Nanobody variants against a Helicobacter beta-D-galactosidase

The target is a Helicobacter protein annotated as beta-D-galactosidase, and the sequence used may be one domain of it. The site is a surface of beta strands and neighbouring loops, with both hydrophobic and charged side chains.

Target sequence: MAVIGKLSSLQGLFSKTQELEDLYTYLKQVSDPKHPACQALLQRQASSMVKELTAGMRAIEIVYTPELGALETHREHIDFLLVVLGEEILHLADKTDLSAQEPYNLEKDQETYQHNSLCYQVPLHAGLLAILFPNDAHTTEAKKPGLIYKVVVKVPTSLIKFKL

Starting nanobody: QWQLVESGGGLVQAGGSLRLSCTASGFTFSKYDMGWYRQTAGNEREWVAFIVPDGYTGYADSVKGRFTISRDNAKNTVYLQMNSLKPEDTAVYYCATWELDGNNAELYWGQGTPVTVSS

In silico complex, binder last:
């Protein structure tokens, strides 16, 4: 079940381990307009960059205009998706409510699903975090013309000891 | 299939310089970001530098001012000029690119080129 809220309001979720505290620090820095990491991201043209973080976490820093497509899930990672600048619509469903499209790809840790009209639509704006677990099928699309600046951190499921 | 081949590594004295090259094939090089990473034994790969298609660059704090990334789209090649080398720069250096797929990225790595900086 996805968790959505302002990064600052979700800080308590990150206090359980040093690895999650390090993740929170990264997310705060990359989304703080006064921090050099955020300033560097906001000056980029359309592009992406991958950073290795600690404990097997991997950040994807993305500047783009997303179009609606297939929903995706990941079996071995939890997505921490943070909008830094811009607005997009998160389309969200339980994967068991969707028809599969691409089968599970081990190298990508990804399976895809056909979009349908039963998906929830959640507006995301700057400072909103979505935590997307393995059953949370998701995709995003731009709300309006222009670039979206965001990060997606792939967090190994072993680092998150939540009960479902 | 996407391939990346690094070259130019070797042994160098502290304070010296090396230039690494990475030649790409199997994709439209001019459309993709390129990055350099490095790894020491028992550690995760560390991001070093990136360059976007239009020439914008970024550097890790540990190499800023000493390393310069550049690209030649006509040769499908990205370079890392490493100056004022220190023993802590000793690592295997990898070039990488990635293909964005929704909110996911598929990474493509070269085989790496070893760099040793002696004191």
């Amino acid at each position: 079940m996805a968790v959505i809220g302002k990064l600052s309001s979700l800080q308590g979720l990150f206090s359980k381990t040093q690895e999650l505290e390090d993740l929170y620090t990264y997310l705060k820095q990359v989304s703080d307009p006064k921090h050099p990491a955020c300033q560097a991201l906001l000056q980029r043209q359309a592009s992406s960059m991958v950073k290795e973080l600690t404990a097997g976490m991997r950040a994807i820093e993305i500047v783009y205009t997303p179009e609606l497509g297939a929903l995706e899930t990941h079996r071995e990672h939890i997505d921490f998706l943070l909008v830094v600048l811009g607005e997009e619509i998160l389309h969200l469903a339980d994967k068991t409510d969707l028809s599969a499209q691409e089968p599970y790809n081990l190298e990508k840790d990804q399976e895809t699903y056909q979009h349908n009209s039963l998906c929830y639509q959640v507006p995301l704006h700057a400072g909103l975090l979505a935590i997307l677990f393995p059953n949370d099928a998701h995709t995003t699309e731009a709300k309006k013309p222009g670039l979206i600046y965001k990060v997606v951190v792939k967090v190994p499921t072993s680092l998150i000891k939540f009960k479902l | 299939q996407w391939q990346l081949v690094e070259s130019g590594g070797g042994l160098v004295q502290a304070g010296g310089s090396l230039r690494l090259s990475c030649t790409a094939s199997g994709f439209t090089f001019s459309k993709y970001d390129m990055g350099w990473y490095r790894q020491t034994a028992g550690n995760e790969r560390e991001w070093v530098a990136f360059i976007v298609p239009d020439g914008y660059t970024g550097y890790a704090d540990s190499v800023k001012g000493r390393f310069t990334i550049s690209r030649d789209n006509a040769k499908n090649t990205v370079y890392l000029q490493m100056n004022s080398l220190k023993p802590e720069d000793t690592a295997v250096y990898y070039c990488a690119t990635w293909e964005l797929d929704g909110n996911n990225a598929e990474l493509y790595w070269g085989q790496g080129t070893p760099v040793t900086v002696s004191s």

In the starting design, the binder's framework, CDR1 and CDR2 meet the target mainly along the stretch from Arg44 to Ala55. CDR3 reaches across the strands to the target loop running from Glu107 to Gln110. All structures and binding outcomes here are computed, not measured in the lab. Each round makes one substitution in the parent, meaning the best binder design so far.

Round 1 puts tyrosine in place of Leu107, and predicted binding is far looser than the parent's. The leucine rests against target Val50 and Arg58. The variant cannot be placed reliably on the target, so its contacts are unknown, but a longer, rigid ring may not fit where the leucine sits. Leu107 stays.

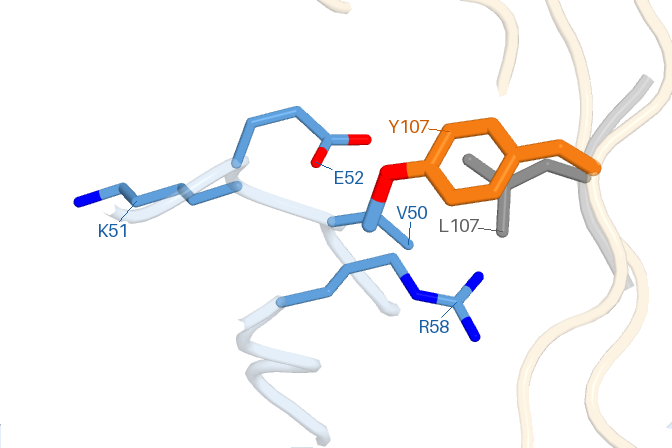
Tyrosine in place of binder Leu107, with the old side chain gray, the new one orange, and target Val50, Lys51, Glu52 and Arg58 blue. The close-ups each come from a single predicted structure, whose polar contacts are dashed; the text counts only contacts that most of the models share.

In round 2, the variant with aspartate in place of Asn103 is predicted to bind more weakly than the parent. This CDR3 asparagine hydrogen bonds to target Tyr64, Thr140 and Lys150 and lies against Val152. The variant's binding geometry is uncertain. Aspartate has nearly the same shape, so the likely cost is its charge or the loss of the amide's hydrogen bond donor. Asn103 is kept.

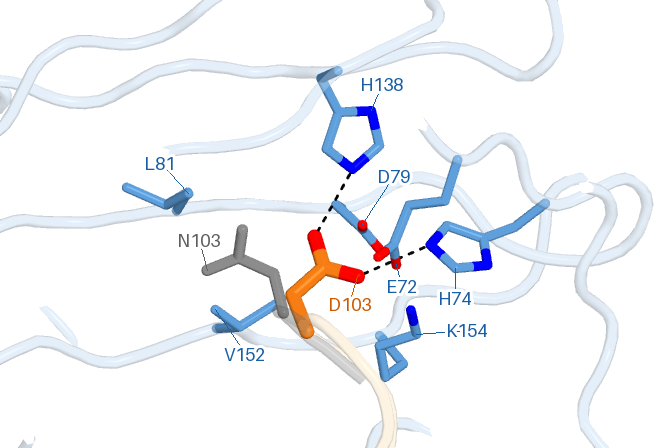
Aspartate in place of binder Asn103, with target residues including Glu72, Asp79, Val152 and Lys154.

Round 3 tries phenylalanine in place of Gly102, and the prediction places it below the parent. The glycine only grazes target Tyr64 and Glu72, and no dependable arrangement emerges with phenylalanine. There may be too little room for a ring, or CDR3 may need glycine's flexibility to turn here. The parent is unchanged.

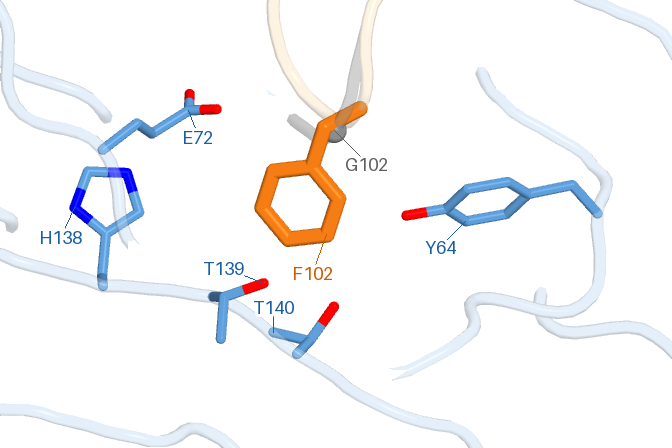
Phenylalanine in place of binder Gly102, with target residues including Tyr64, Glu72 and His138.

For tyrosine in place of Glu106, in round 4, the predicted outcome is a gain over the parent. The glutamate forms a salt bridge with target Lys108 but sits close to the like charge of target Glu107. Tyrosine lies against both, probably relieving repulsion while adding contact surface. The gain comes despite losses elsewhere, including the hydrogen bond from binder Asp54 to target Gln45. Tyr106 is carried forward.

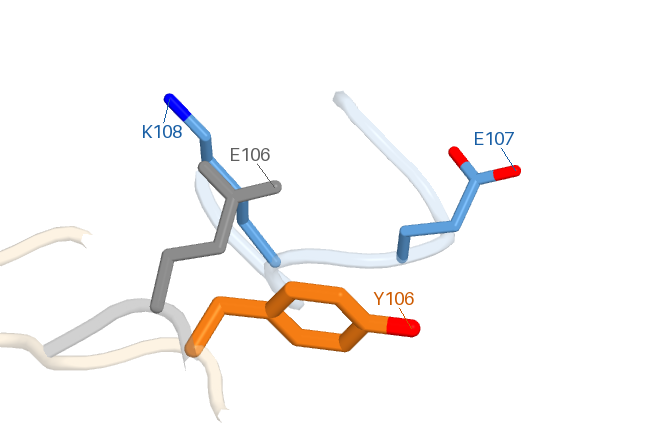
Tyrosine in place of binder Glu106, with target Glu107 and Lys108.

Round 5 puts arginine in place of Tyr106, and binding is expected to be much looser than the parent's. No trustworthy pose shows what replaces the ring's contact with target Glu107 and Lys108. Arginine could in principle pair with the glutamate, but it would also bring positive charge beside the lysine, which may explain the drop. Tyr106 stays.

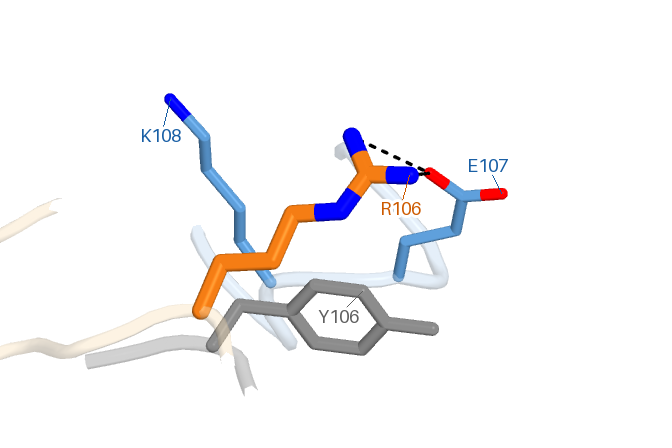
Arginine in place of binder Tyr106, with target Glu107 and Lys108.

In round 6, the variant with glutamate in place of Asp101 is predicted to bind more strongly. In the parent, this CDR3 aspartate only hydrogen bonds to target Gln110. Glutamate keeps that bond and also lies along target Lys108, forming a salt bridge with it. The extra methylene plausibly lets the carboxylate reach both partners. Binder Tyr56 also gains a hydrogen bond to the backbone of target Gln43. Glu101 joins Tyr106 in the parent.

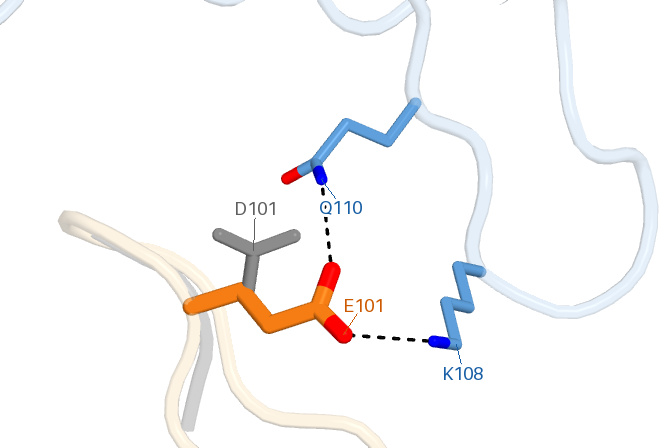
Glutamate in place of binder Asp101, with target Lys108 and Gln110.

Round 7 tries serine in place of Tyr56, in CDR2, and the prediction ranks it far below the parent. The tyrosine covers target Arg44 and Gln45 and bonds to the Gln43 backbone, whereas serine just brushes Gln45. Serine retains a hydroxyl but seems to lack the reach and broad face needed for this target loop. Tyr56 is kept.

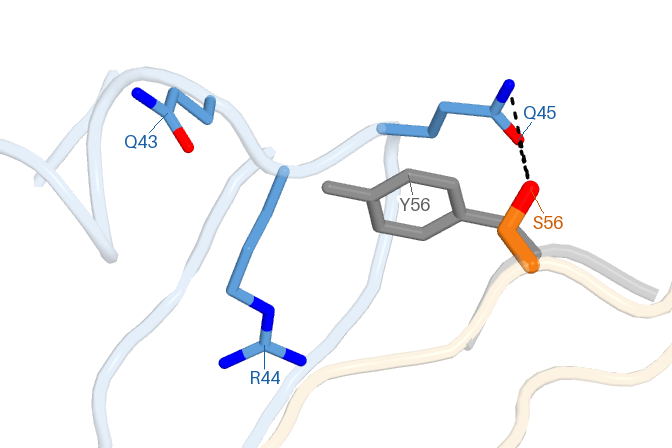
Serine in place of binder Tyr56, with target Gln43, Arg44 and Gln45.

For tyrosine in place of Asn104, in round 8, the computed outcome is a large loss against the parent. The asparagine sits against target His74 and hydrogen bonds to target Gln110, Lys154 and the Lys108 backbone. The variant has no well-defined placement. A bulky ring probably cannot reproduce the bonds of a compact amide that both donates and accepts. Asn104 stays.

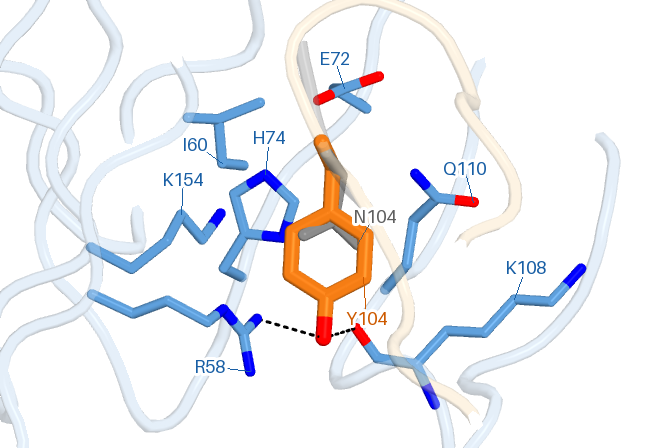
Tyrosine in place of binder Asn104, with target residues including His74, Lys108, Gln110 and Lys154.

Round 9 puts glutamate back in place of Tyr106, and modelled binding is looser than the parent's. Glu106 regains its salt bridge with target Lys108 but gives up the packing against target Glu107. Meanwhile, binder Glu99 loses its salt bridge to that lysine, and binder Glu101 no longer lies along it. The acidic side chains may be competing for one partner. Tyr106 is retained.

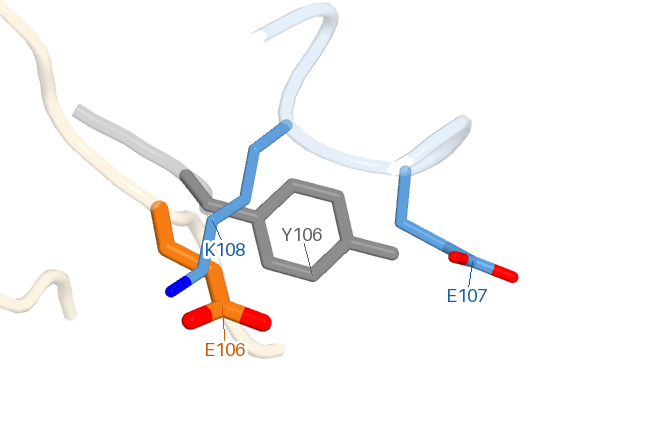
Glutamate in place of binder Tyr106, with target Glu107 and Lys108.

In round 10, the variant with isoleucine in place of Ala105 is predicted to bind about as well as the parent. Both residues contact target Ile60. Isoleucine also reaches target Val50, but the backbone hydrogen bond to target Arg58 disappears, as does the contact of binder Trp98 with Val50. The larger side chain appears to trade contacts without net benefit, and Ala105 stays.

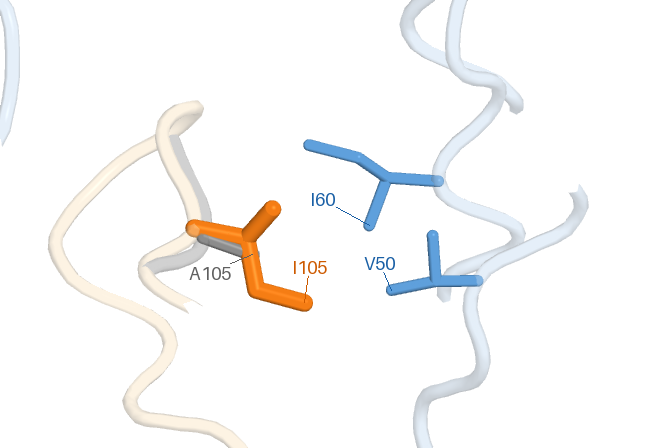
Isoleucine in place of binder Ala105, with target Val50 and Ile60.

Round 11 tries alanine in place of Asp33, in CDR1, and the prediction puts it roughly level with the parent. The aspartate hydrogen bonds to the backbone of target Ser48, a residue that alanine scarcely reaches. Either the bond is worth little or changes elsewhere compensate, such as a new contact between binder Tyr37 and target Glu52. The parent keeps Asp33.

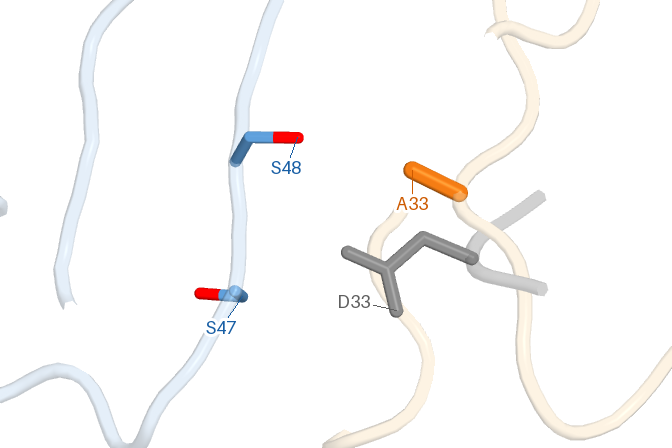
Alanine in place of binder Asp33, with target Ser47 and Ser48.

For valine in place of Gly58, in round 12, the predicted outcome is a gain over the parent. This CDR2 glycine has no steady contact with the target, and valine only skims target Arg44 and Met49. Binder Trp47 gains contact with target Lys51, while other interactions lapse, including the salt bridge from binder Glu99 to target Lys108. The contacts do not clearly explain the gain, although valine may steady the binder's own strand. Val58 is carried forward.

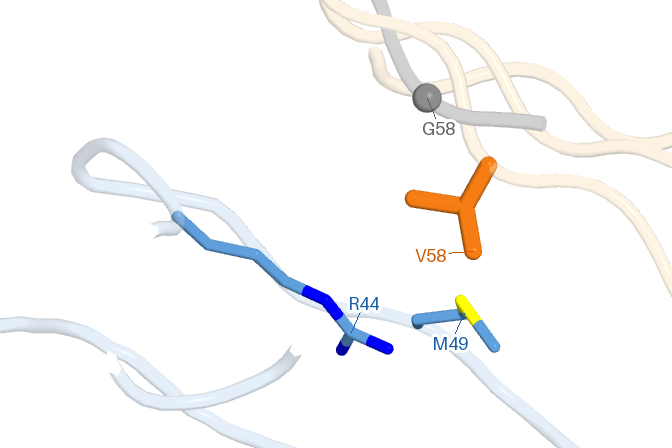
Valine in place of binder Gly58, with target Arg44 and Met49.

Round 13 puts tyrosine in place of Glu99, and predicted binding is far looser than the parent's. The glutamate now has only marginal contact with target Lys108, and the variant yields no reliable pose, so direct contacts do not account for the drop. Glu99 may help shape CDR3 or supply useful negative charge near the lysine. It stays.

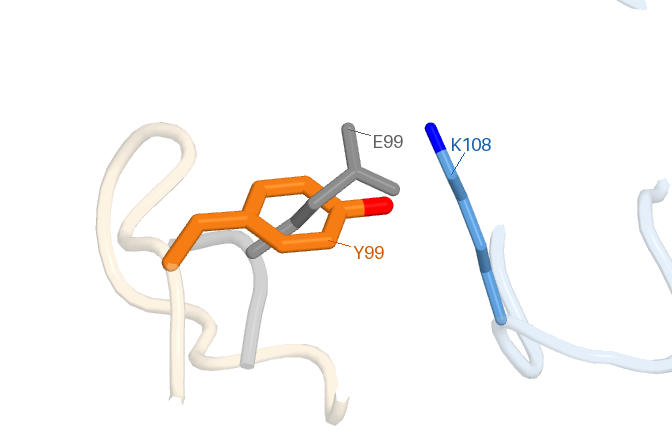
Tyrosine in place of binder Glu99, with target Lys108.

In round 14, the variant with lysine in place of Asp33 is expected to bind much more weakly than the parent. Hydrogen bonds to the backbone and side chain of target Ser48 give way to a glancing contact, and CDR3 loses some interactions with target Glu72, His74 and Gln110. Since alanine is tolerated here, removing the aspartate is unlikely to be the main cost. Lysine's length, or its positive charge near target Arg44, is a likelier cause. Asp33 is kept.

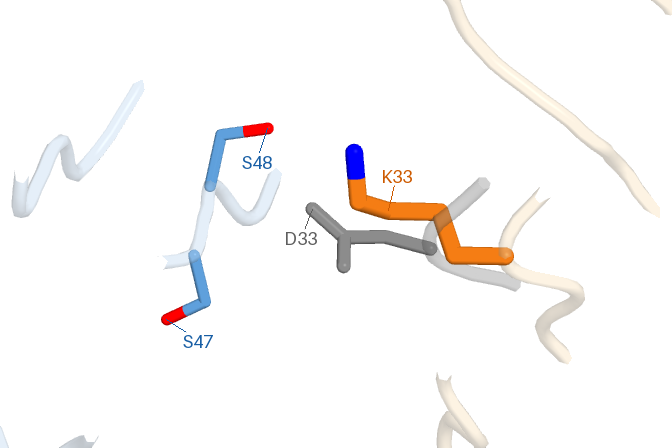
Lysine in place of binder Asp33, with target Ser47 and Ser48.

Round 15 tries tryptophan in place of Leu107, and the prediction places it far below the parent. As with tyrosine, no dependable arrangement replaces the leucine's fit against target Val50 and Arg58. The two results together suggest that this spot accommodates a medium aliphatic side chain much better than a large ring. Leu107 stays.

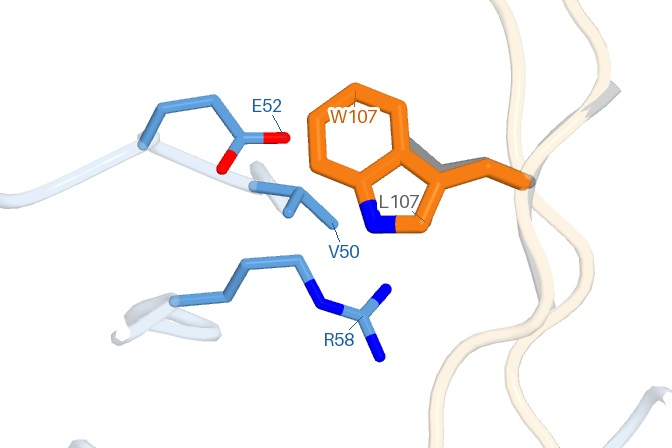
Tryptophan in place of binder Leu107, with target Val50, Glu52 and Arg58.

For leucine in place of Tyr106, in round 16, the computed outcome against the parent is a wash. Leucine rests on target Glu107 and Lys108 as tyrosine does. Given the glutamate and arginine results, what seems to matter is an uncharged surface against this oppositely charged pair, with no need for a ring or hydroxyl. The parent keeps Tyr106.

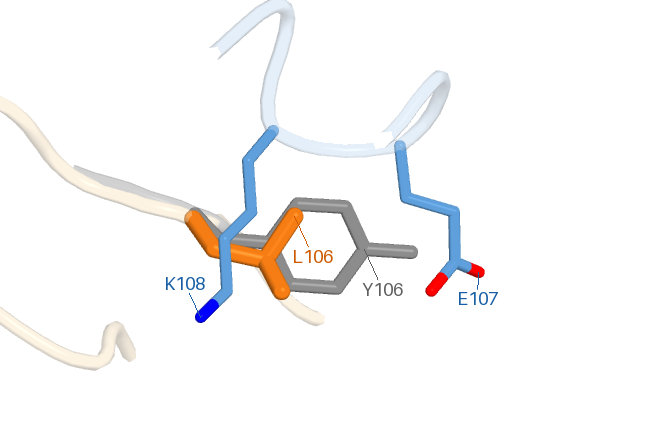
Leucine in place of binder Tyr106, with target Glu107 and Lys108.

Round 17 puts tyrosine in place of Glu101, and modelled binding is looser than the parent's. Tyrosine lies against target Lys108 and hydrogen bonds to it, but the salt bridge and the bond to target Gln110 are gone. Binder Asn104 also loses its bonds to target Gln110 and Lys154, suggesting that the ring disturbs the neighbouring polar network. Glu101 stays.

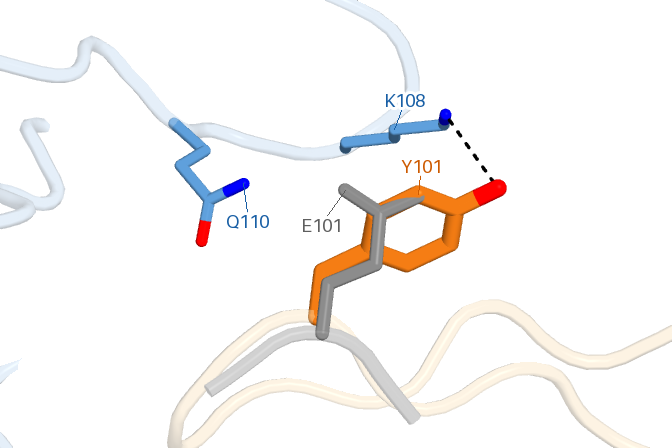
Tyrosine in place of binder Glu101, with target Lys108 and Gln110.

The best design overall is the round 12 variant, with valine in place of Gly58, glutamate in place of Asp101 and tyrosine in place of Glu106. Its predicted binding ranks far above that of the start, and its interface is modelled with moderate confidence.

Final nanobody: QWQLVESGGGLVQAGGSLRLSCTASGFTFSKYDMGWYRQTAGNEREWVAFIVPDGYTVYADSVKGRFTISRDNAKNTVYLQMNSLKPEDTAVYYCATWELEGNNAYLYWGQGTPVTVSS

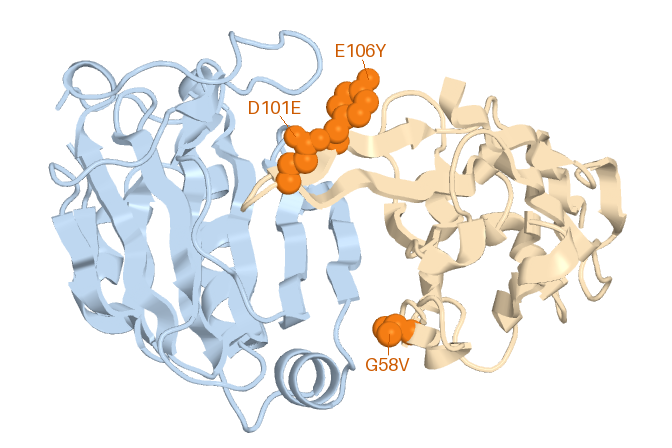
The whole final complex, with the target pale blue, the binder pale orange and the side chains that differ from the start as orange spheres.

Against this target, the predictions favor a CDR3 matched to the target loop from Glu107 to Gln110 and the strands beside it. Binder position 101 does best with glutamate, which reaches target Lys108 and Gln110, and position 106 with a sizeable uncharged side chain such as tyrosine or leucine. Binder Asn103 and Asn104 supply compact hydrogen bonding groups, and Leu107 supplies aliphatic contact with target Val50 and Arg58. In CDR2, the predictions favor Tyr56 against target Arg44. They also prefer binder Val58, Glu99 and Gly102, although these make little direct contact. Binder Trp47, Phe50, Trp98 and Leu100 cover the target strands in the model, but their importance is untested.

There is some latitude for alanine at binder position 33 and isoleucine at 105. The substitutions the predictions disfavor are aromatic rings at 99, 101, 102, 104 and 107, serine at 56, lysine at 33, aspartate at 103, and a charge of either sign at 106.